# Mutating a minibinder against sarcosine oxidase subunit gamma

The surface covered by the binder ran from the end of a helix, through a loop, to a pair of strands and the loop between them. The target was the gamma subunit of sarcosine oxidase from Alphaproteobacteria, and the binder was a helical protein of 69 residues.

Target sequence: MFQERHPLVGRELSVARRTSVAIRALDNCSRFNLRIAPSDLAAAAAAWGSDLPAAIGEATATSSGRLAACIGPDEWFLIAPLADQDAIETAFADLYATTIHSLVDVGHREVGIAIEGPEAAAALQSCIAAEVALMPVGSARRTIIDRVQIILFREAEDRFRIEVWHSFADHVWHLLAGICREFELGL

Starting binder sequence: MSIRRMLMKIMERMLQEGEEHLWPILMEIFDLLDEDPGSPEARELIEELARETKDEYAREIAEAILRMM

The predicted pose of the binder on its target:
């Protein structure tokens, strides 16, 4: 299924001038909160179809678009392409026959925002409680932006992803947009 | 470090330490300081946070805010 493409039409651009930091709303995806005993992580990884991070603050990613973060001692946040939804649900339903766990679909309740550019970490640091510059690439953590709980991923040196509840997404977007504007103006 | 960022650190500590029940007090502090950066009511609530939290780091931050006000 596909519609008009906004993406290439709406993007101009150009270049150096606008590249200090930028934000964009990410396309919809499958999202799950997984709770399972840490001793069952290997079984969870088999159902997930790729590695799961073993320690709080770690994340794993695949070239096929699956992303997982360990955000608590028995809690993982899972992101996948929408097309993977049924396969993931089936695999974890099958897992339940041998391994007690909770997989909750949160895909419709969350919004993703990408933040990119050489000044991305500095921009985020102005509004996020965590020490953004100290987050390793490939890590993720629960933290606070302004007064809202988020999950923050550092996907590359200058590329981040925020996951936020739908009801707070507009507020977070406008906050980030204002910060990006300040960087664009050099203020 | 600004007072607003220090409050965000307290909020994050409370998330990490399971003290989200104190977040409503934090929300009121944010609202009061948005209206009046010198709010005496905000100061009183920050003192209450310092007494109520069991997390020493959050308490140290709250006490630091009070010294700046």
């Amino acid at each position: 299924m596909f519609q008009e493409r906004h993406p290439l039409v709406g993007r101009e651009l150009s270049v150096a001038r606008r590249t200090s930091v930028a934000i964009r709303a990410l396309d919809n995806c499958s999202r799950f909160n997984l709770r399972i005993a840490p001793s069952d992580l290997a079984a969870a990884a088999a159902a997930w179809g790729s590695d799961l991070p073993a320690a709080i603050g770690e994340a794993t990613a695949t070239s096929s678009g699956r992303l997982a973060a360990c955000i608590g001692p028995d809690e993982w946040f899972l992101i996948a392409p929408l097309a993977d939804q049924d396969a993931i649900e089936t695999a974890f339903a099958d897992l339940y026959a041998t391994t007690i766990h909770s997989l909750v679909d949160v895909g419709h309740r969350e919004v993703g925002i990408a933040i990119e550019g050489p000044e991305a970490a500095a921009a985020l640091q102005s509004c996020i409680a965590a020490e953004v510059a100290l987050m390793p690439v490939g890590s993720a953590r629960r933290t606070i932006i302004d007064r809202v709980q988020i999950i923050l991923f550092r996907e590359a040196e200058d590329r981040f992803r925020i996951e936020v509840w739908h009801s707070f997404a507009d507020h977070v977007w406008h906050l980030l947009a204002g910060i990006c504007r300040e960087f664009e103006l050099g203020l | 470090m600004s007072i607003r960022r220090m409050l965000m650190k307290i909020m994050e500590r409370m998330l990490q330490e399971g003290e989200e029940h104190l977040w409503p007090i934090l929300m009121e502090i944010f609202d009061l300081l948005d209206e009046d950066p010198g709010s005496p009511e905000a100061r009183e609530l920050i003192e209450e946070l310092a007494r109520e939290t069991k997390d020493e780091y959050a308490r140290e931050i709250a006490e630091a805010i009070l010294r700046m006000m």

Nothing here was measured: all structures and effects on binding are computed predictions.

The target's helix supplied Gln125 to Cys127, and the next loop Ile128 to Glu131. The strands carried Arg141 to Ile145 and Gln149, with Asp146 and Arg147 in the loop between. Throughout, residues numbered above 100 are the target's and the rest are the binder's. Each variant was built on the current lead, initially the starting design, and compared with it.

## L15M

The L15M variant was predicted to bind no differently, and the lead stayed. Leu15, in the binder's first helix, lay against the target's Arg142 and Gln149. Methionine kept those contacts and reached Thr143, suggesting that either nonpolar side chain suited the spot.

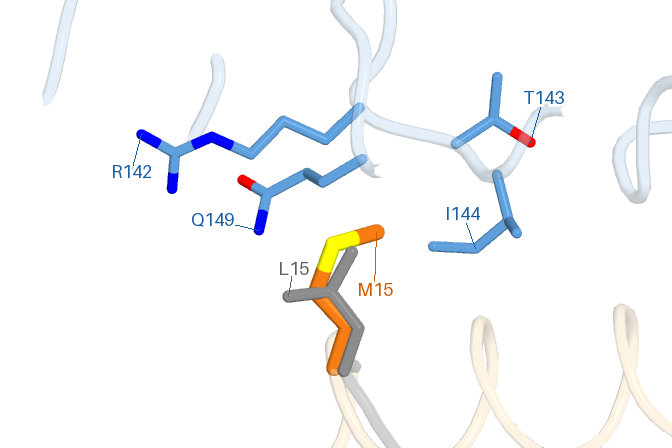
L15M beside target Arg142, Thr143 and Gln149, with the old side chain gray, the new one orange and target residues blue. Here and below, any dashes link polar atoms that lie close in one sampled model; the text follows the consensus of the predictions, so the two can differ.

## F30Y

For F30Y, the computed call was no difference, and it was not kept. Phe30, in the second helix, rested on the target's Arg147. Tyrosine preserved that contact and added a hydrogen bond to the Asp146 backbone, which may only have repaid the cost of displacing water.

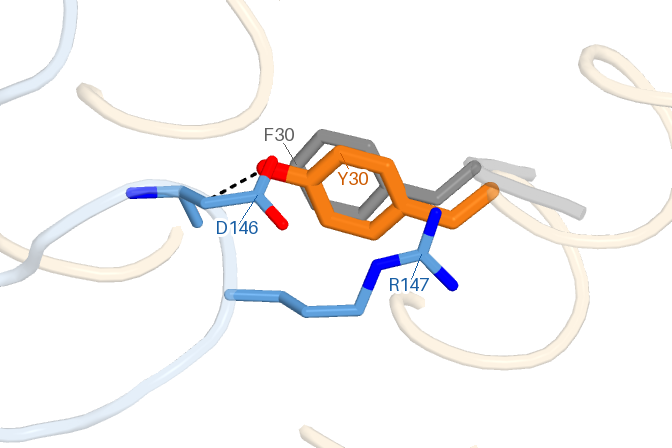
F30Y with target Asp146 and Arg147.

## E12Y

E12Y was a predicted setback. Glu12, in the first helix, formed a salt bridge with the target's Arg141 and a hydrogen bond with Thr143, while touching Ala129 and Ala130. Tyrosine kept the packing and extended it to Ile144 but lost both polar interactions, and neighboring contacts shifted. Extra packing apparently could not replace the carboxylate.

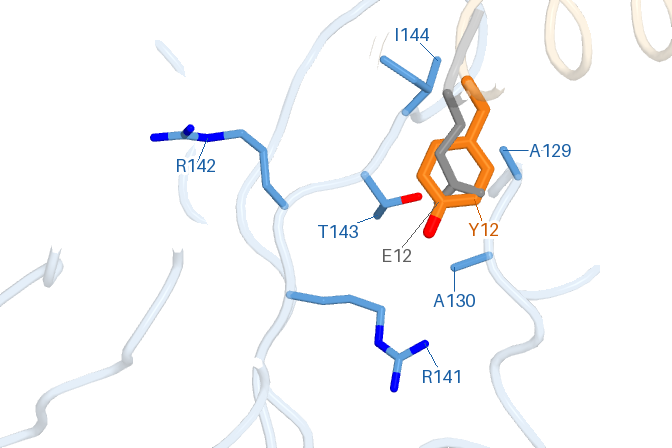
E12Y among target Ala129, Ala130, Arg141, Thr143 and Ile144.

## M11P

Modelled binding deteriorated sharply with M11P. Met11 had lain against the target's Ile144 and Arg147, but the variant could not be placed reliably. Proline lacks the backbone NH that a helix needs, so it may have distorted the first helix as well as removing contacts.

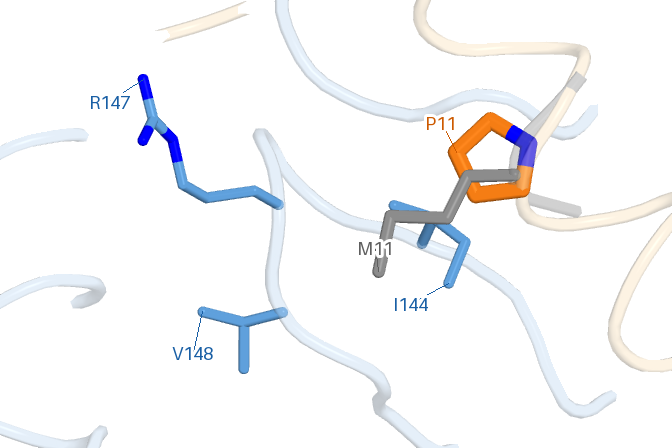
M11P laid onto the earlier pose, near target Ile144 and Arg147.

## E12M

With E12M in place, predicted binding was far weaker than for the current lead, and no dependable complex emerged. Methionine is roughly as long as glutamate but cannot form its salt bridge with Arg141, so filling the space was probably not enough.

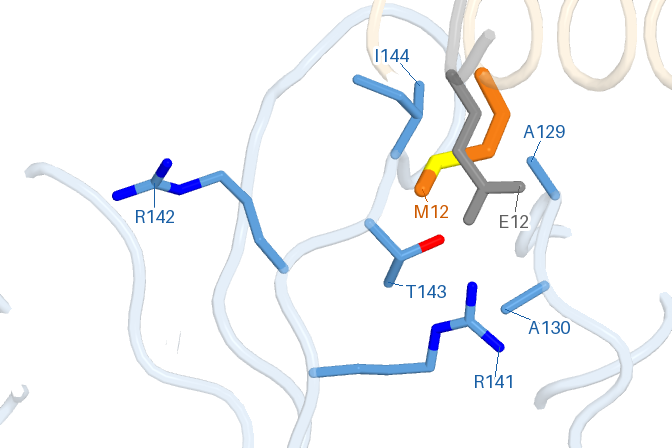
E12M near target Ala129, Arg141 and Thr143.

## F30D

The F30D variant was expected to bind worse. Aspartate still touched the target's Arg147 and formed a salt bridge with it, but the binder's Asp34 lost its own, while Trp23 gained contact with Gln149. With Asp31 and Asp34 already serving that arginine, another acid may simply have competed, at the price of a broad aromatic face.

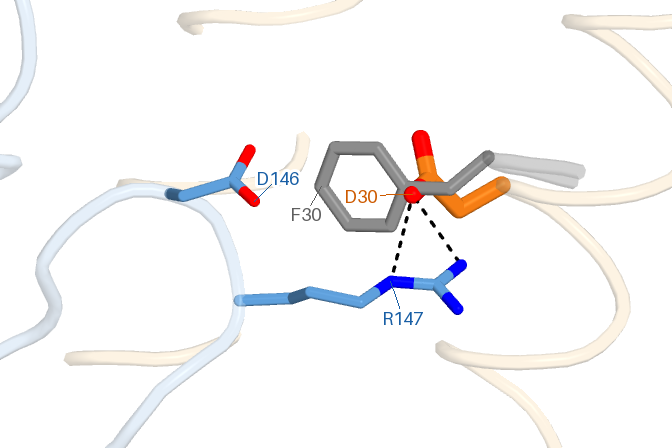
F30D with target Asp146 and Arg147.

## R5K + F30I

For R5K + F30I, the predicted call was worse. Arg5, in the first helix, had hydrogen-bonded to the target backbone at Gln125, Ile128 and Ala129. Lysine kept the Gln125 bond and merely leaned on Ala129, while Ile30 still touched Arg147. Either the lost bonds or the lost ring could have been responsible.

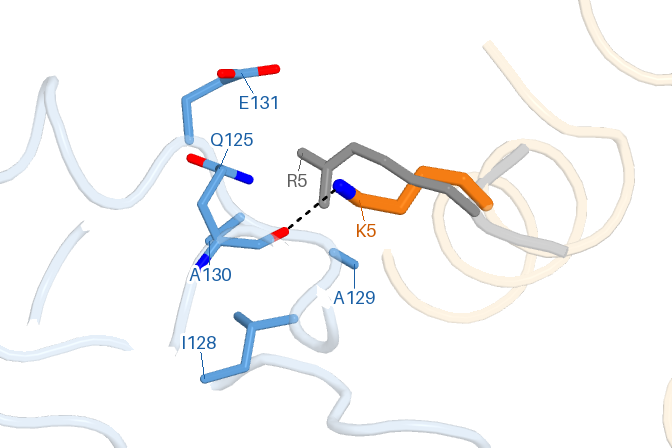
R5K beside target Gln125, Ile128 and Ala129.

## M11L + L15K

M11L + L15K was a large predicted setback, with no trustworthy binding geometry. Leucine put a shorter, branched side chain where Met11 had met Ile144 and Arg147, and lysine brought positive charge toward the target's Arg142. Poor fit and repulsion were both plausible, but could not be separated.

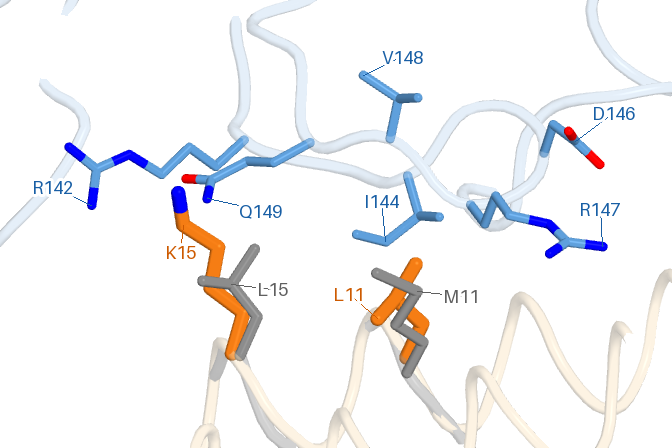
M11L + L15K laid onto the earlier pose, near target Arg142, Ile144, Arg147 and Gln149.

## E12Q

Computed binding fell below the current lead's with E12Q. Glutamine kept the Thr143 hydrogen bond and added others to the target backbone at Arg142 and Ile144, but lost the Arg141 salt bridge and the Ala130 contact. Because glutamine is nearly glutamate's shape, this pointed to the charge as the valuable feature.

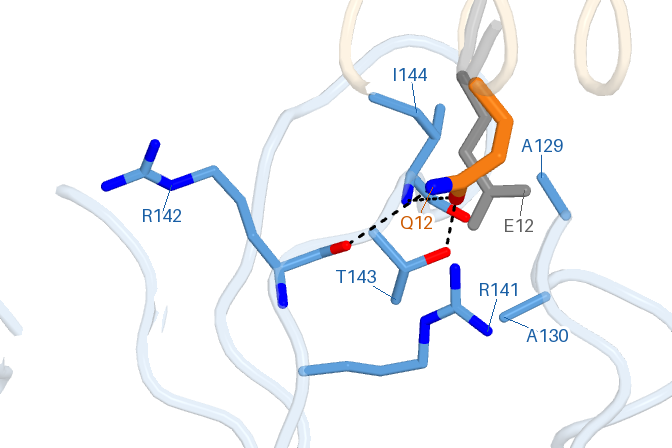
E12Q among target Arg141, Arg142, Thr143 and Ile144.

## E12K + L15A

With E12K + L15A in place, predicted binding was much weaker, and the binder's position became uncertain. Lysine reversed the charge facing the target's Arg141, while alanine removed most of the side chain that had covered Arg142 and Gln149. Both could have contributed.

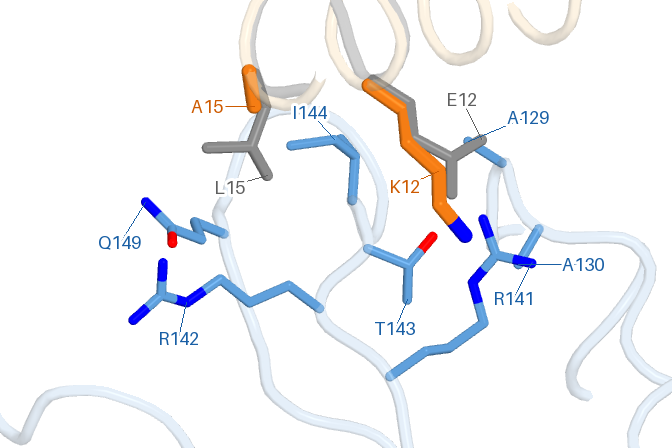
E12K + L15A laid onto the earlier pose, near target Arg141, Arg142, Thr143 and Gln149.

## E12R

The E12R variant was predicted to bind far worse, again without a reliable placement. This time the charge reversal stood alone. A long, positive side chain replacing Arg141's acidic partner probably brought both repulsion and crowding.

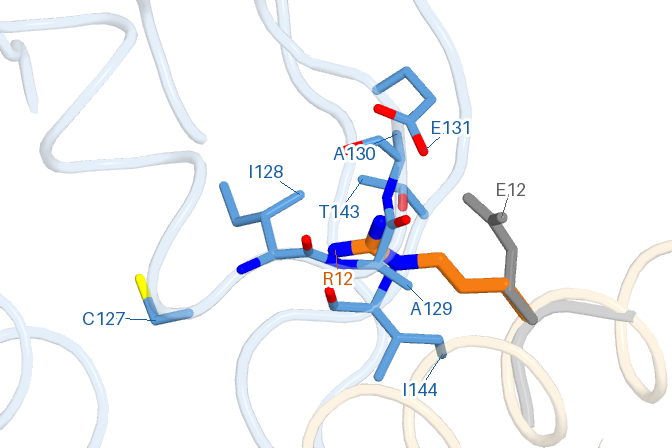
E12R laid onto the earlier pose, near target Ala129, Ala130 and Thr143.

## E12D

For E12D, the computed call was better, and it became the current lead. Aspartate kept the Arg141 salt bridge, the Thr143 hydrogen bond and the Ala129 contact, though it no longer reached Ala130. The binder's Leu15 now touched Thr143, and Gln16 hydrogen-bonded to the Arg142 backbone. Meanwhile Arg5 lost its bond to Ile128, and Met27 its contact with Arg147. The shorter acid may have let the helix settle closer to the strand while preserving the charge pair.

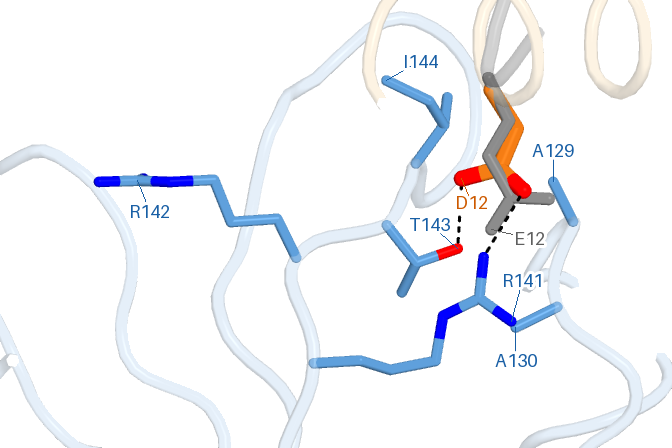
E12D among target Ala129, Arg141, Arg142 and Thr143.

## R5M + D34E

R5M + D34E was a predicted improvement and joined E12D in the current lead. Arg5, by then bonded to the target backbone at Gln125 and Ser126, gave way to a methionine resting against Cys127, and the binder's Met8 gained contact with Ile145. In the second helix, Glu34 only grazed Arg147, where Asp34 had made a salt bridge. Nonpolar packing may have outweighed the lost polar bonds, but neither mutation was tested alone.

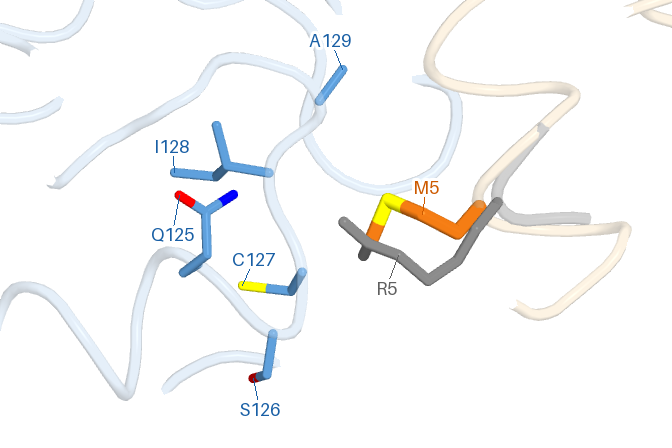
R5M beside target Gln125, Ser126 and Cys127.

## D12P + M27Y

Modelled binding dropped steeply with D12P + M27Y, leaving no credible complex. Proline removed the acid paired with Arg141 and risked bending the first helix. Tyrosine added bulk in the second helix, where Met27 touched and hydrogen-bonded to Arg147 in this lead. Earlier results made position 12 a likely culprit without clearing position 27.

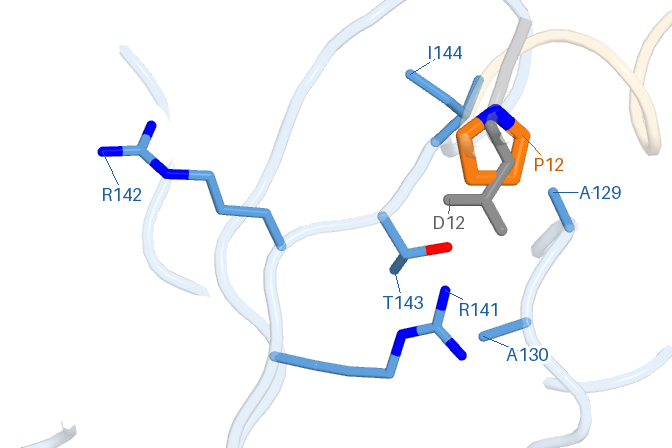
D12P laid onto the earlier pose, near target Ala129, Arg141 and Thr143.

## R4N + L15R

With R4N + L15R in place, binding was expected to be far weaker, and the binder could not be positioned with confidence. Asparagine removed Arg4's salt bridge with the target's Asp146, though also its proximity to the like-charged Arg147. Arginine at 15 put positive charge near Arg142, as lysine had. Their individual effects remained unknown.

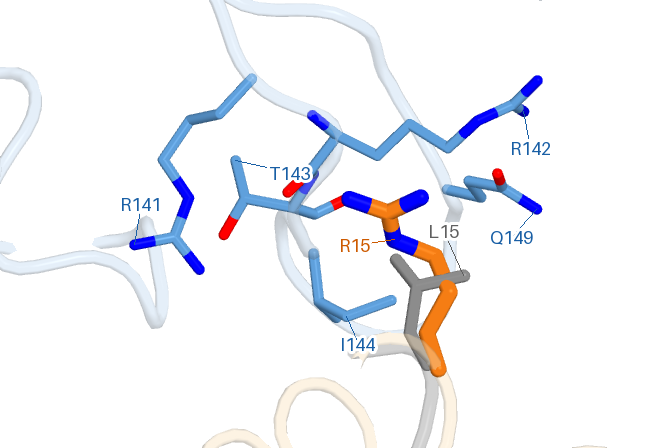
L15R laid onto the earlier pose, near target Arg142, Thr143 and Gln149.

## M8G + M11D

The M8G + M11D variant was predicted to bind far worse, with no convincing arrangement on the target. Met8 had nestled against Ile128, Ile145 and Asp146, and Met11 against Ile144 and Arg147. Glycine removed a side chain and favors helices poorly, while aspartate brought charge to a partly nonpolar patch. Together they probably dismantled the interface's hydrophobic center.

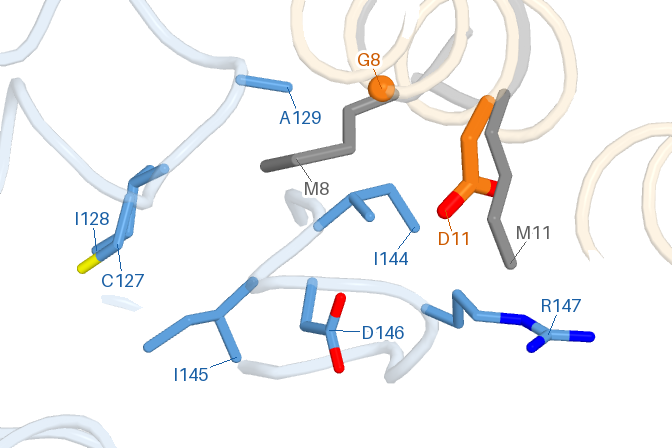
M8G + M11D laid onto the earlier pose, near target Ile128, Ile144, Ile145 and Arg147.

## F30D revisited

On the current lead, the computed call for F30D was again worse. Aspartate formed its salt bridge with Arg147, while the binder's Met5 lost contact with Cys127. Seen in both backgrounds, the result suggested that an aromatic ring served this arginine better than an added acid.

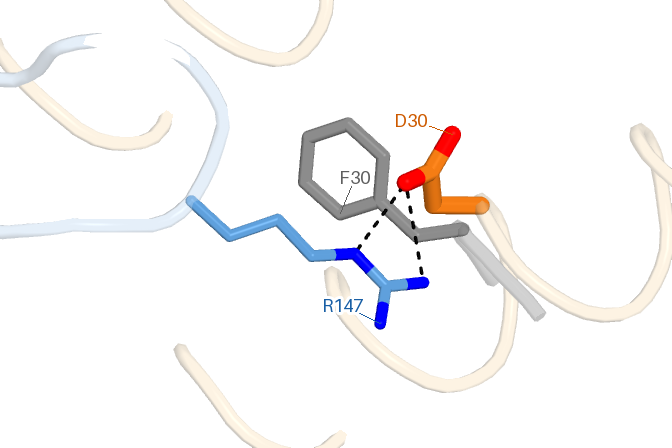
F30D beside target Arg147.

## Q16N + W23F

Q16N + W23F was a neutral change by prediction and was not adopted. Asparagine kept Gln16's hydrogen bond to the Arg142 backbone. Trp23, in the second helix, had covered Ile144 and Gln149, whereas phenylalanine only brushed Gln149. The contacts did not explain why that loss went unpenalized.

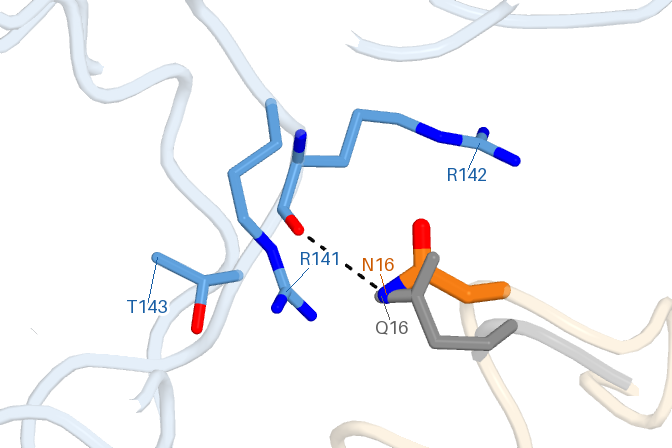
Q16N near target Arg141, Arg142 and Thr143.

## The resulting design

The best design carried R5M + E12D + D34E. It was predicted to bind far better than the start, with a confidently modelled interface.

Final binder sequence: MSIRMMLMKIMDRMLQEGEEHLWPILMEIFDLLEEDPGSPEARELIEELARETKDEYAREIAEAILRMM

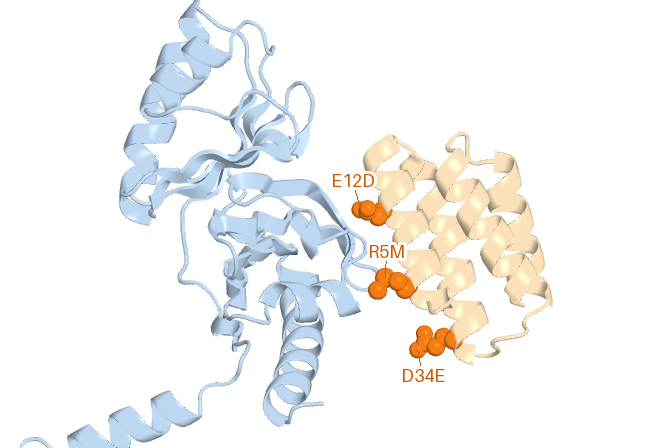
The whole final complex, with the target pale blue, the binder pale orange and side chains that differ from the start as orange spheres.

## What this target wants

Most clearly, the predictions favored an acid at binder position 12, facing the target's Arg141 and Thr143, with aspartate ahead of glutamate. Every neutral or positive replacement fared worse.

They also favored nonpolar side chains around it: Met8 and Met11 over the target's isoleucines, and leucine or methionine at 15, although the evidence for these came largely from paired mutations. Met5 against Cys127 was favored in combination with Glu34. Around Arg147, phenylalanine or tyrosine suited position 30, while Asp31, never varied, supplied a salt bridge. Arg4 paired with Asp146 and Lys9 with Glu131, though their separate worth was untested. Positions 16 and 23 tolerated smaller, similar residues.

The predictions argued against proline in the first helix, stripping the central methionines, positive charge at 12 and probably 15, and aspartate at 30. An added hydrogen bond or salt bridge did not by itself improve predicted binding, so each has to be weighed against what it displaces.